The site on this target, a probable 2-phosphosulfolactate phosphatase, poses a mixed chemical problem. A proline-rich loop runs between short helical stretches, and a nanobody must cover hydrophobic side chains while accommodating nearby charges and polar backbone groups. All structures and outcomes here are computational predictions, untested by experiment.

Target sequence: MAPRIHMLTFLEGARAAVGAAVVIDVFRAFSLVPWALMRGARCVVPVRTEAEALDFRRRFPDVLLAGEREGKPLAGFDFGNSPTAIRGADLSGRVLIHRTSAGTQGLLAAIEAGAEPVLAGSFLTAGATVRYMNSLGVRDICLIAMGWNARDEALEDTLCADYLRARLSGEKPDFRAMRSRILDDPTGRRFFDPALPWFPEEDFDACIDLDLLDAAIIAVRDENYGIRLEAAQ

Starting nanobody: QVQLVESGGGLVQAGGSLRLSCAASGITISTFTMGWYRQAPGKERELVAGISSKGGITYYADSVKGRFTISRDNAKNTVYLQMNSLKPEDTAVYYCAAKSGTAGISYYWGQGTQVTVSS

Backbone model:
Amino acid sequence: MAPRIHMLTFLEGARAAVGAAVVIDVFRAFSLVPWALMRGARCVVPVRTEAEALDFRRRFPDVLLAGEREGKPLAGFDFGNSPTAIRGADLSGRVLIHRTSAGTQGLLAAIEAGAEPVLAGSFLTAGATVRYMNSLGVRDICLIAMGWNARDEALEDTLCADYLRARLSGEKPDFRAMRSRILDDPTGRRFFDPALPWFPEEDFDACIDLDLLDAAIIAVRDENYGIRLEAAQ
Amino acid sequence: QVQLVESGGGLVQAGGSLRLSCAASGITISTFTMGWYRQAPGKERELVAGISSKGGITYYADSVKGRFTISRDNAKNTVYLQMNSLKPEDTAVYYCAAKSGTAGISYYWGQGTQVTVSS
Repeated sequence: MAPRIHMLTFLEGARAAVGAAVVIDVFRAFSLVPWALMRGARCVVPVRTEAEALDFRRRFPDVLLAGEREGKPLAGFDFGNSPTAIRGADLSGRVLIHRTSAGTQGLLAAIEAGAEPVLAGSFLTAGATVRYMNSLGVRDICLIAMGWNARDEALEDTLCADYLRARLSGEKPDFRAMRSRILDDPTGRRFFDPALPWFPEEDFDACIDLDLLDAAIIAVRDENYGIRLEAAQ
Repeated sequence: QVQLVESGGGLVQAGGSLRLSCAASGITISTFTMGWYRQAPGKERELVAGISSKGGITYYADSVKGRFTISRDNAKNTVYLQMNSLKPEDTAVYYCAAKSGTAGISYYWGQGTQVTVSS
């Protein structure tokens, strides 16, 4: 029996999540997480606020902080929200605390709404996400496009949600066409604007690639960090 | 010392053409996103055109699309803006800008070149 697929958006959509949920943030929060795990991070810990991230650093001095507000790196953080910066780093054995304006807010909101499991979604893990969801036997799947600041449509998140919905329904979506649309949209053009240094052009390809990591990214409870994101086979 | 030096500006009649050049020194532009901005008197600086580090991706402000063409010659460390079918509204100081295409937050501006389009 095929599951019912709910297409939800923004923070309000995350707060309404039921069943299993995929919280989608392609530029850049949940494209960063697969790269961090591939660079050796033990896990990525989503938080809501800058203050929470700094408190984790105080309690656990060896953690790394990644975060942004409106795309800009947060003061005192080790990284912004650039997968390119993460790709160039060695995170072996480190925990990465992650605060973003949309993705981490939506992921934690879906957990609070009672969705179980909750996954972090992007194109980079799309195939593994579909495989993981199909293995669950659940009746309800929510695909939640977080958008810009968790309240405004972002084409890349909408298309990633459509990609996942199509795959879960046995269809063969056209990723190359989706990539072209994202590139031509204002959301993709930020990476090619010389006045926006926190959107390096390499981040576009670091985010808009298919199935880079063959693992779903799941949220699990952690005694020390509350919630951690990790790879699931 | 990084420098971006624009040239090719000047006075031109409406309907005419100009080609701007931006010569870079102190950086090798092959790993930089390059672009052109402009600022008219009393207005904010606006993005005109951008081009990826390898040249395969370009974009243009709607107001110049179809009339302006950005290009780059990485071997000469230079970026160009071909401006055709110029209008009085294109009158501005044109600035070259460079942004690291990688994880660095390095970016640079040129001093600007005046373009004046008369009726």

Residues are numbered sequentially along each chain, not by an antibody scheme. Every mutation is made in the nanobody, and each mutant is compared with the parent, the best design so far.

## Mutant 1: S100A/T102V

Q: In CDR3, Ser100 grazes target Pro200 and Thr102 rests against target Glu202. What happens when S100A/T102V removes both hydroxyls?

A: Predicted binding is greatly reduced, and no reliable pose emerges. Polarity may matter here, but the two effects cannot be separated.

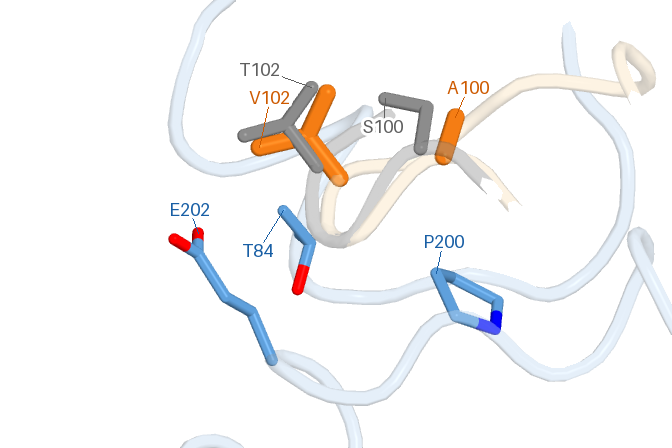
S100A/T102V near target Thr84, Pro200 and Glu202, with old side chains gray, new ones orange and target residues blue. Here and below, any dashes link polar atoms that lie close in one sampled model; the text counts only contacts that most of the models share.

## Mutant 2: I105Y

Q: Ile105 in CDR3 contacts target Pro197. How does the aromatic replacement I105Y fare?

A: It is expected to enhance affinity, and this mutant becomes the parent. Tyr105 lies against target Pro73, Trp198 and Pro200. Aromatic rings pair well with proline and tryptophan, which probably outweighs losing Tyr37's hydrogen bond to the target Ala195 backbone and Ala103's contact with target Thr84.

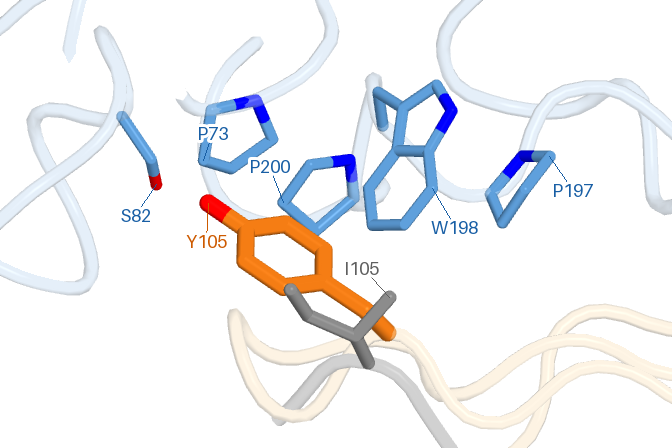
I105Y among target Pro73, Pro197, Trp198 and Pro200.

## Mutant 3: Y59E

Q: Tyr59 in CDR2 covers target Leu183, Arg189 and Phe192 and hydrogen-bonds to the Leu183 backbone. What does Y59E do by placing an acid near that arginine?

A: It is predicted to destabilize the complex severely, leaving no dependable pose. Any charge attraction apparently cannot replace the ring's packing and hydrogen bond.

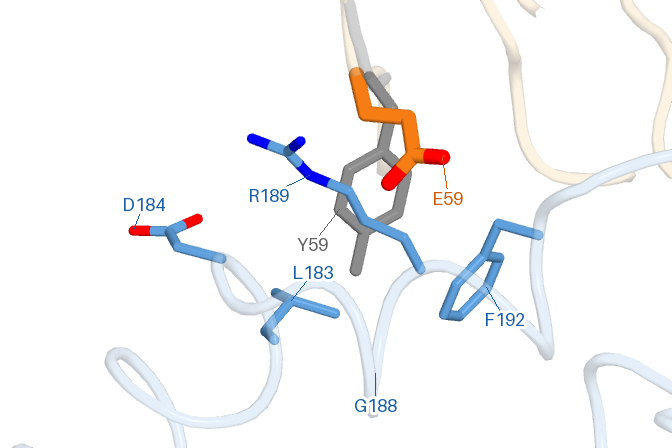
Y59E, overlaid on the parent's pose, beside target Leu183, Arg189 and Phe192.

## Mutant 4: I57S/S100T

Q: Ile57 in CDR2 sits against target Leu183 and Phe192, while Ser100 skims target Pro200. What follows from I57S/S100T?

A: This mutant is expected to be a much weaker binder and cannot be placed with confidence. Lost hydrophobic contact at position 57 is a plausible cause, though S100T may contribute.

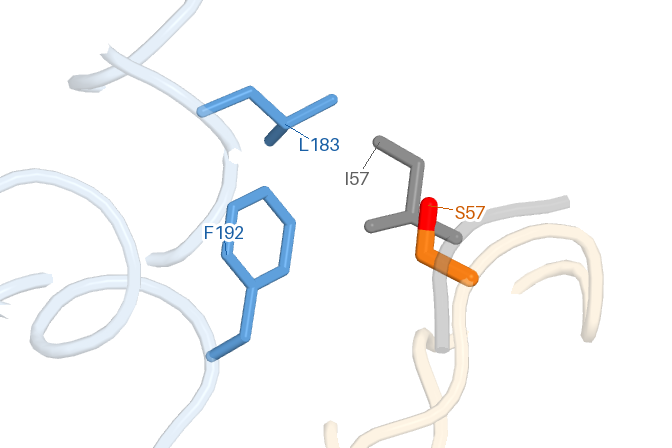
I57S beside target Leu183 and Phe192.

## Mutant 5: M34S/T102S

Q: Met34 in CDR1 hardly reaches target Pro194, and Thr102 now only brushes target Thr84, Pro200 and Glu202. Does shrinking both through M34S/T102S matter?

A: Predicted binding is greatly improved, and both mutations are kept. The serines make the same marginal contacts, while Ala103 regains target Thr84. These contacts do not explain so large a gain.

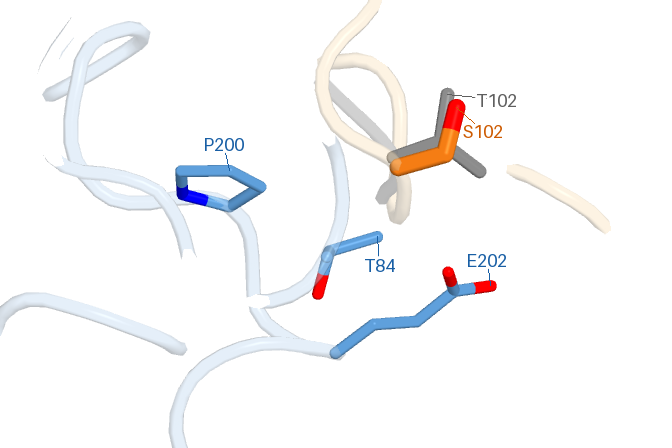
T102S near target Thr84, Pro200 and Glu202.

## Mutant 6: I57T

Q: I57T keeps a branched side chain where Ile57 meets target Leu183 and Phe192, but makes it smaller and polar. What is the effect?

A: It is expected to reduce affinity. Thr57 touches the same partners, while Ala103 loses target Thr84. Threonine probably suits this greasy patch less well, consistent with the serine-containing mutant.

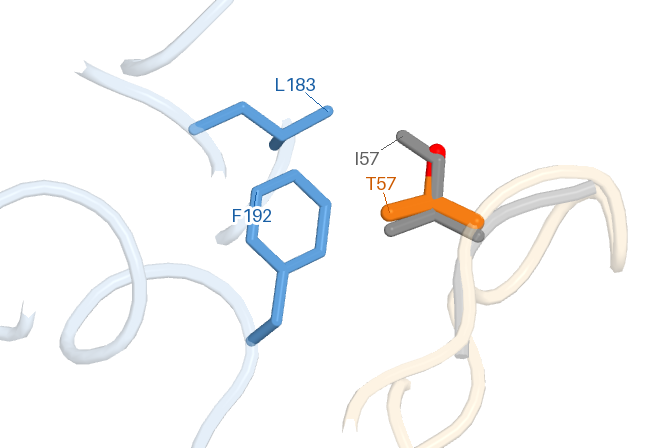
I57T beside target Leu183 and Phe192.

## Mutant 7: S34L/A103L

Q: Ser34 grazes target Pro194, and Ala103 in CDR3 contacts target Thr84 and Ala85. How does the added bulk of S34L/A103L fare?

A: A much weaker binder is expected. Leu103 retains only target Ala85, Tyr105 trades target Pro200 for Pro197, and Tyr37 loses its packing against target Asp193. Either leucine may be nudging the interface out of position.

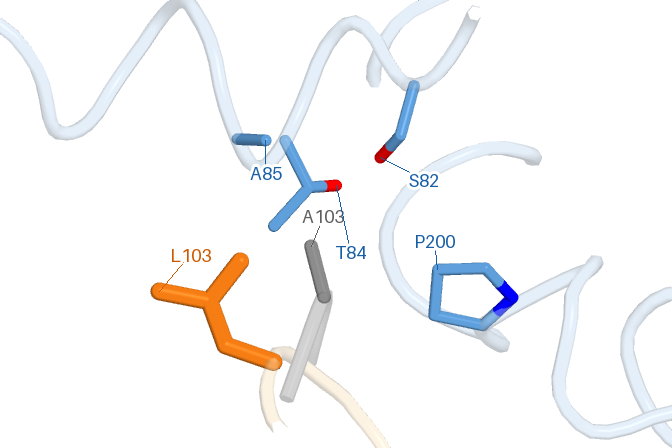
A103L near target Ser82, Thr84, Ala85 and Pro200.

## Mutant 8: S53K/K99N

Q: Ser53 in CDR2 hydrogen-bonds to target Glu201. Lys99 in CDR3 bonds to the backbone of target Arg190, Phe191, Asp193, Leu196 and Phe199. What does S53K/K99N do?

A: Predicted binding is sharply reduced. Lys53 gains a salt bridge to target Glu202 but lacks serine's side-chain bond. Asn99 bonds only to the target Asp193 and Pro194 backbone, and Gly101 loses its backbone bonds to target Glu201 and Glu202. Asparagine is probably too short to replace lysine, though neither mutation is isolated.

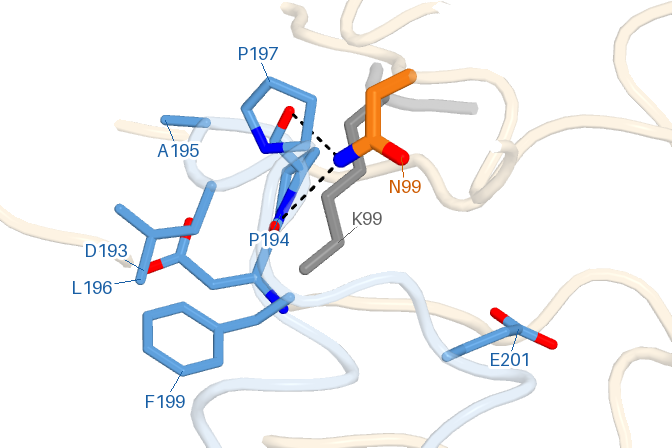
K99N among target Asp193, Pro194, Leu196 and Phe199.

## Mutant 9: Y105I

Q: Tyr105 contacts target Pro73, Trp198 and Pro200. With Ser34 and Ser102 present, what does the reversion Y105I do?

A: It is predicted to destabilize the complex greatly. Ile105 merely brushes target Pro197, suggesting that the ring's reach still matters in this parent.

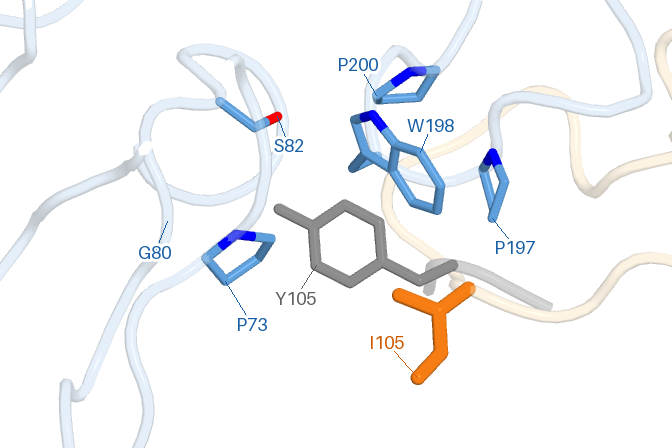
Y105I among target Pro73, Pro197, Trp198 and Pro200.

## Mutant 10: T33L

Q: Thr33 in CDR1 touches target Phe192 and hydrogen-bonds to target Glu201. How does the more hydrophobic T33L fare?

A: Predicted binding is much reduced, with no convincing pose. Leucine cannot make the side-chain hydrogen bond and may also crowd the site.

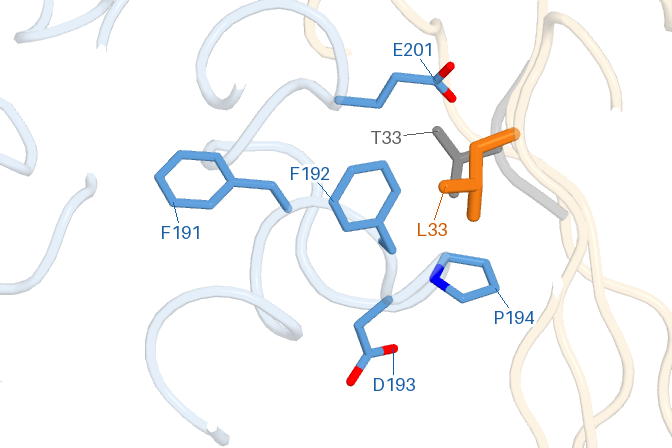
T33L near target Phe192 and Glu201.

## Mutant 11: G101L

Q: Gly101 in CDR3 pairs backbone to backbone with target Glu201 and Glu202. What happens when G101L adds a side chain?

A: It is expected to reduce affinity greatly. Leu101 leans on both glutamates, but the backbone bonds disappear, as does Ala103's contact with target Thr84. Leucine's bulk likely holds the backbones apart.

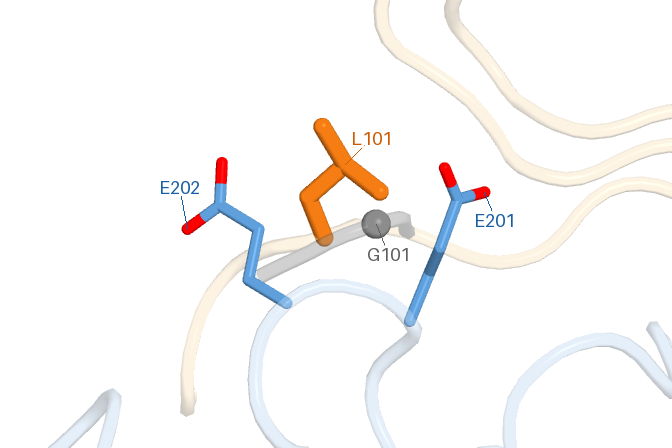
G101L beside target Glu201 and Glu202.

## Mutant 12: K99R/Y105L

Q: Lys99 bonds to the target loop's backbone, and Tyr105 meets target Pro73, Trp198 and Pro200. What comes of K99R/Y105L, which preserves charge and hydrophobicity respectively?

A: The mutant is expected to be a far weaker binder, and its pose is uncertain. Arginine may not fit lysine's niche, but losing the tyrosine could suffice, as Y105I suggests.

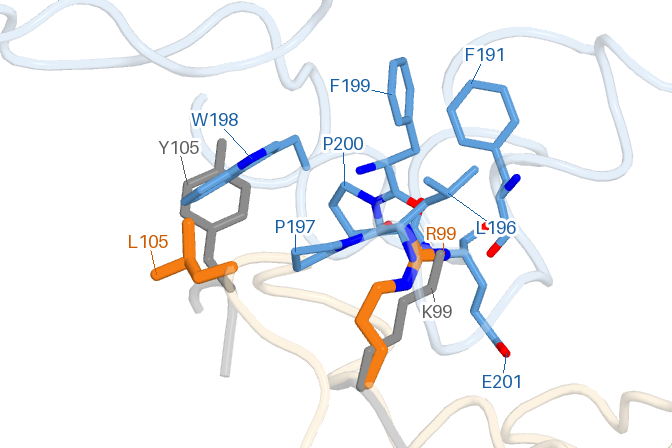
K99R/Y105L, overlaid on the parent's pose, near target Phe191, Leu196, Trp198 and Phe199.

## Mutant 13: G35S/A98V

Q: Gly35 in CDR1 and Ala98 in CDR3 make only glancing contact with target Pro194. What does enlarging them through G35S/A98V do?

A: It is predicted to destabilize the complex severely, and no trustworthy pose results. One or both positions may lack room, although the contacts do not establish this.

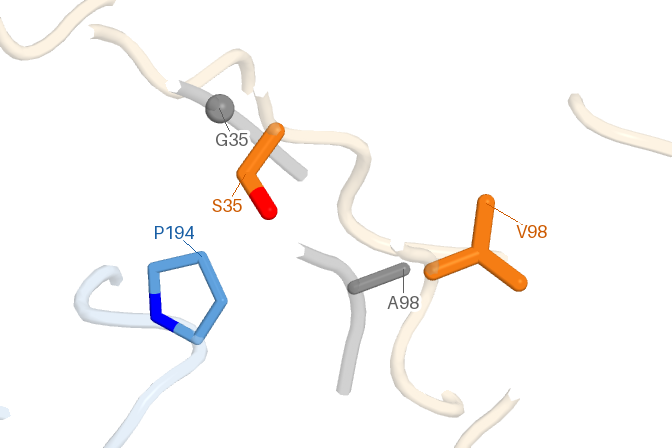
G35S/A98V beside target Pro194.

## Mutant 14: G101A/Y107Q

Q: Gly101 bonds to the backbone of target Glu201 and Glu202, while Tyr107 in CDR3 rests on target Pro197. How does G101A/Y107Q fare?

A: It is expected to be a stronger binder and becomes the parent. Ala101 keeps the backbone bonds and adds packing against target Glu201, so a methyl apparently fits where leucine does not. Gln107 bonds to the backbone of target Pro194 and Ala195 and contacts target Ala195 and Pro197. Either mutation, or both, could supply the gain.

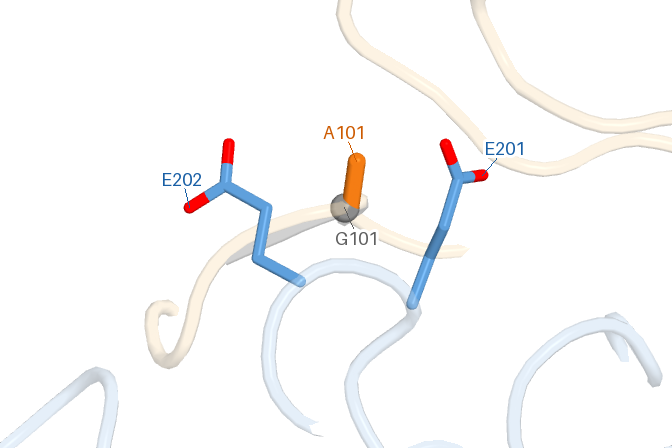
G101A beside target Glu201 and Glu202.

## Mutant 15: A101P/A103G

Q: Ala101 pairs with target Glu201 and Glu202, and Ala103 contacts target Thr84 and Ala85. What happens when A101P/A103G stiffens one position and loosens the other?

A: Predicted binding is reduced. Pro101 keeps alanine's modelled contacts, but Gly103 only skims the target, and Gln107 loses its packing against target Ala195. The missing methyl may be responsible, though proline could contribute.

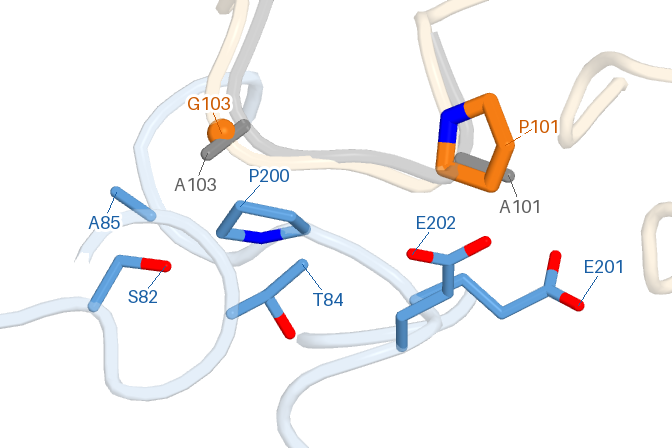
A101P/A103G near target Thr84, Ala85, Glu201 and Glu202.

## What the target wants

The best design carries M34S/G101A/T102S/I105Y/Y107Q. It has a confidently modelled interface and is expected to be a much stronger binder than the starting nanobody.

Final sequence: QVQLVESGGGLVQAGGSLRLSCAASGITISTFTSGWYRQAPGKERELVAGISSKGGITYYADSVKGRFTISRDNAKNTVYLQMNSLKPEDTAVYYCAAKSASAGYSQYWGQGTQVTVSS

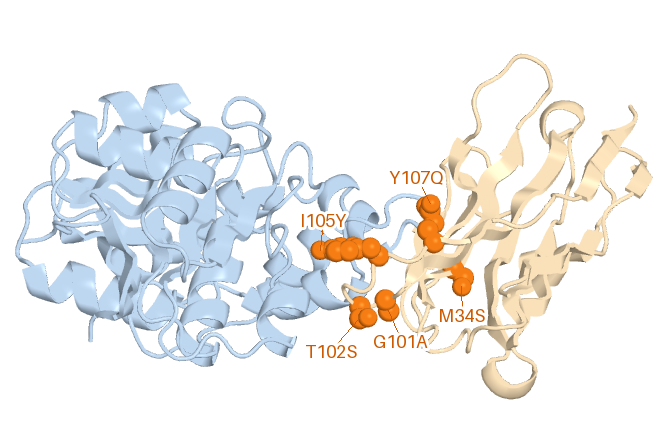
The final complex, with the target pale blue, the binder pale orange and side chains that differ from the start as orange spheres.

The predictions favor a binder that hydrogen-bonds to the target's backbone, using Lys99, Gln107 and a small residue at 101. They favor hydrophobic Ile57 and aromatic Tyr59 over target Leu183 and Phe192, and Tyr105 against target Pro73, Trp198 and Pro200. The small hydroxyl-bearing Thr33 and Ser53 suit target Glu201, while Ala103 fits target Thr84 and Ala85. Serines at binder positions 34 and 102 are favored as a pair, for unclear reasons.

The predictions argue against leucine at binder positions 33 or 101, a small polar residue at 57, glutamate at 59 and loss of the ring at 105. Replacing Lys99, resizing Ala103 and enlarging Gly35 or Ala98 also look unfavorable, although that evidence comes only from paired mutations.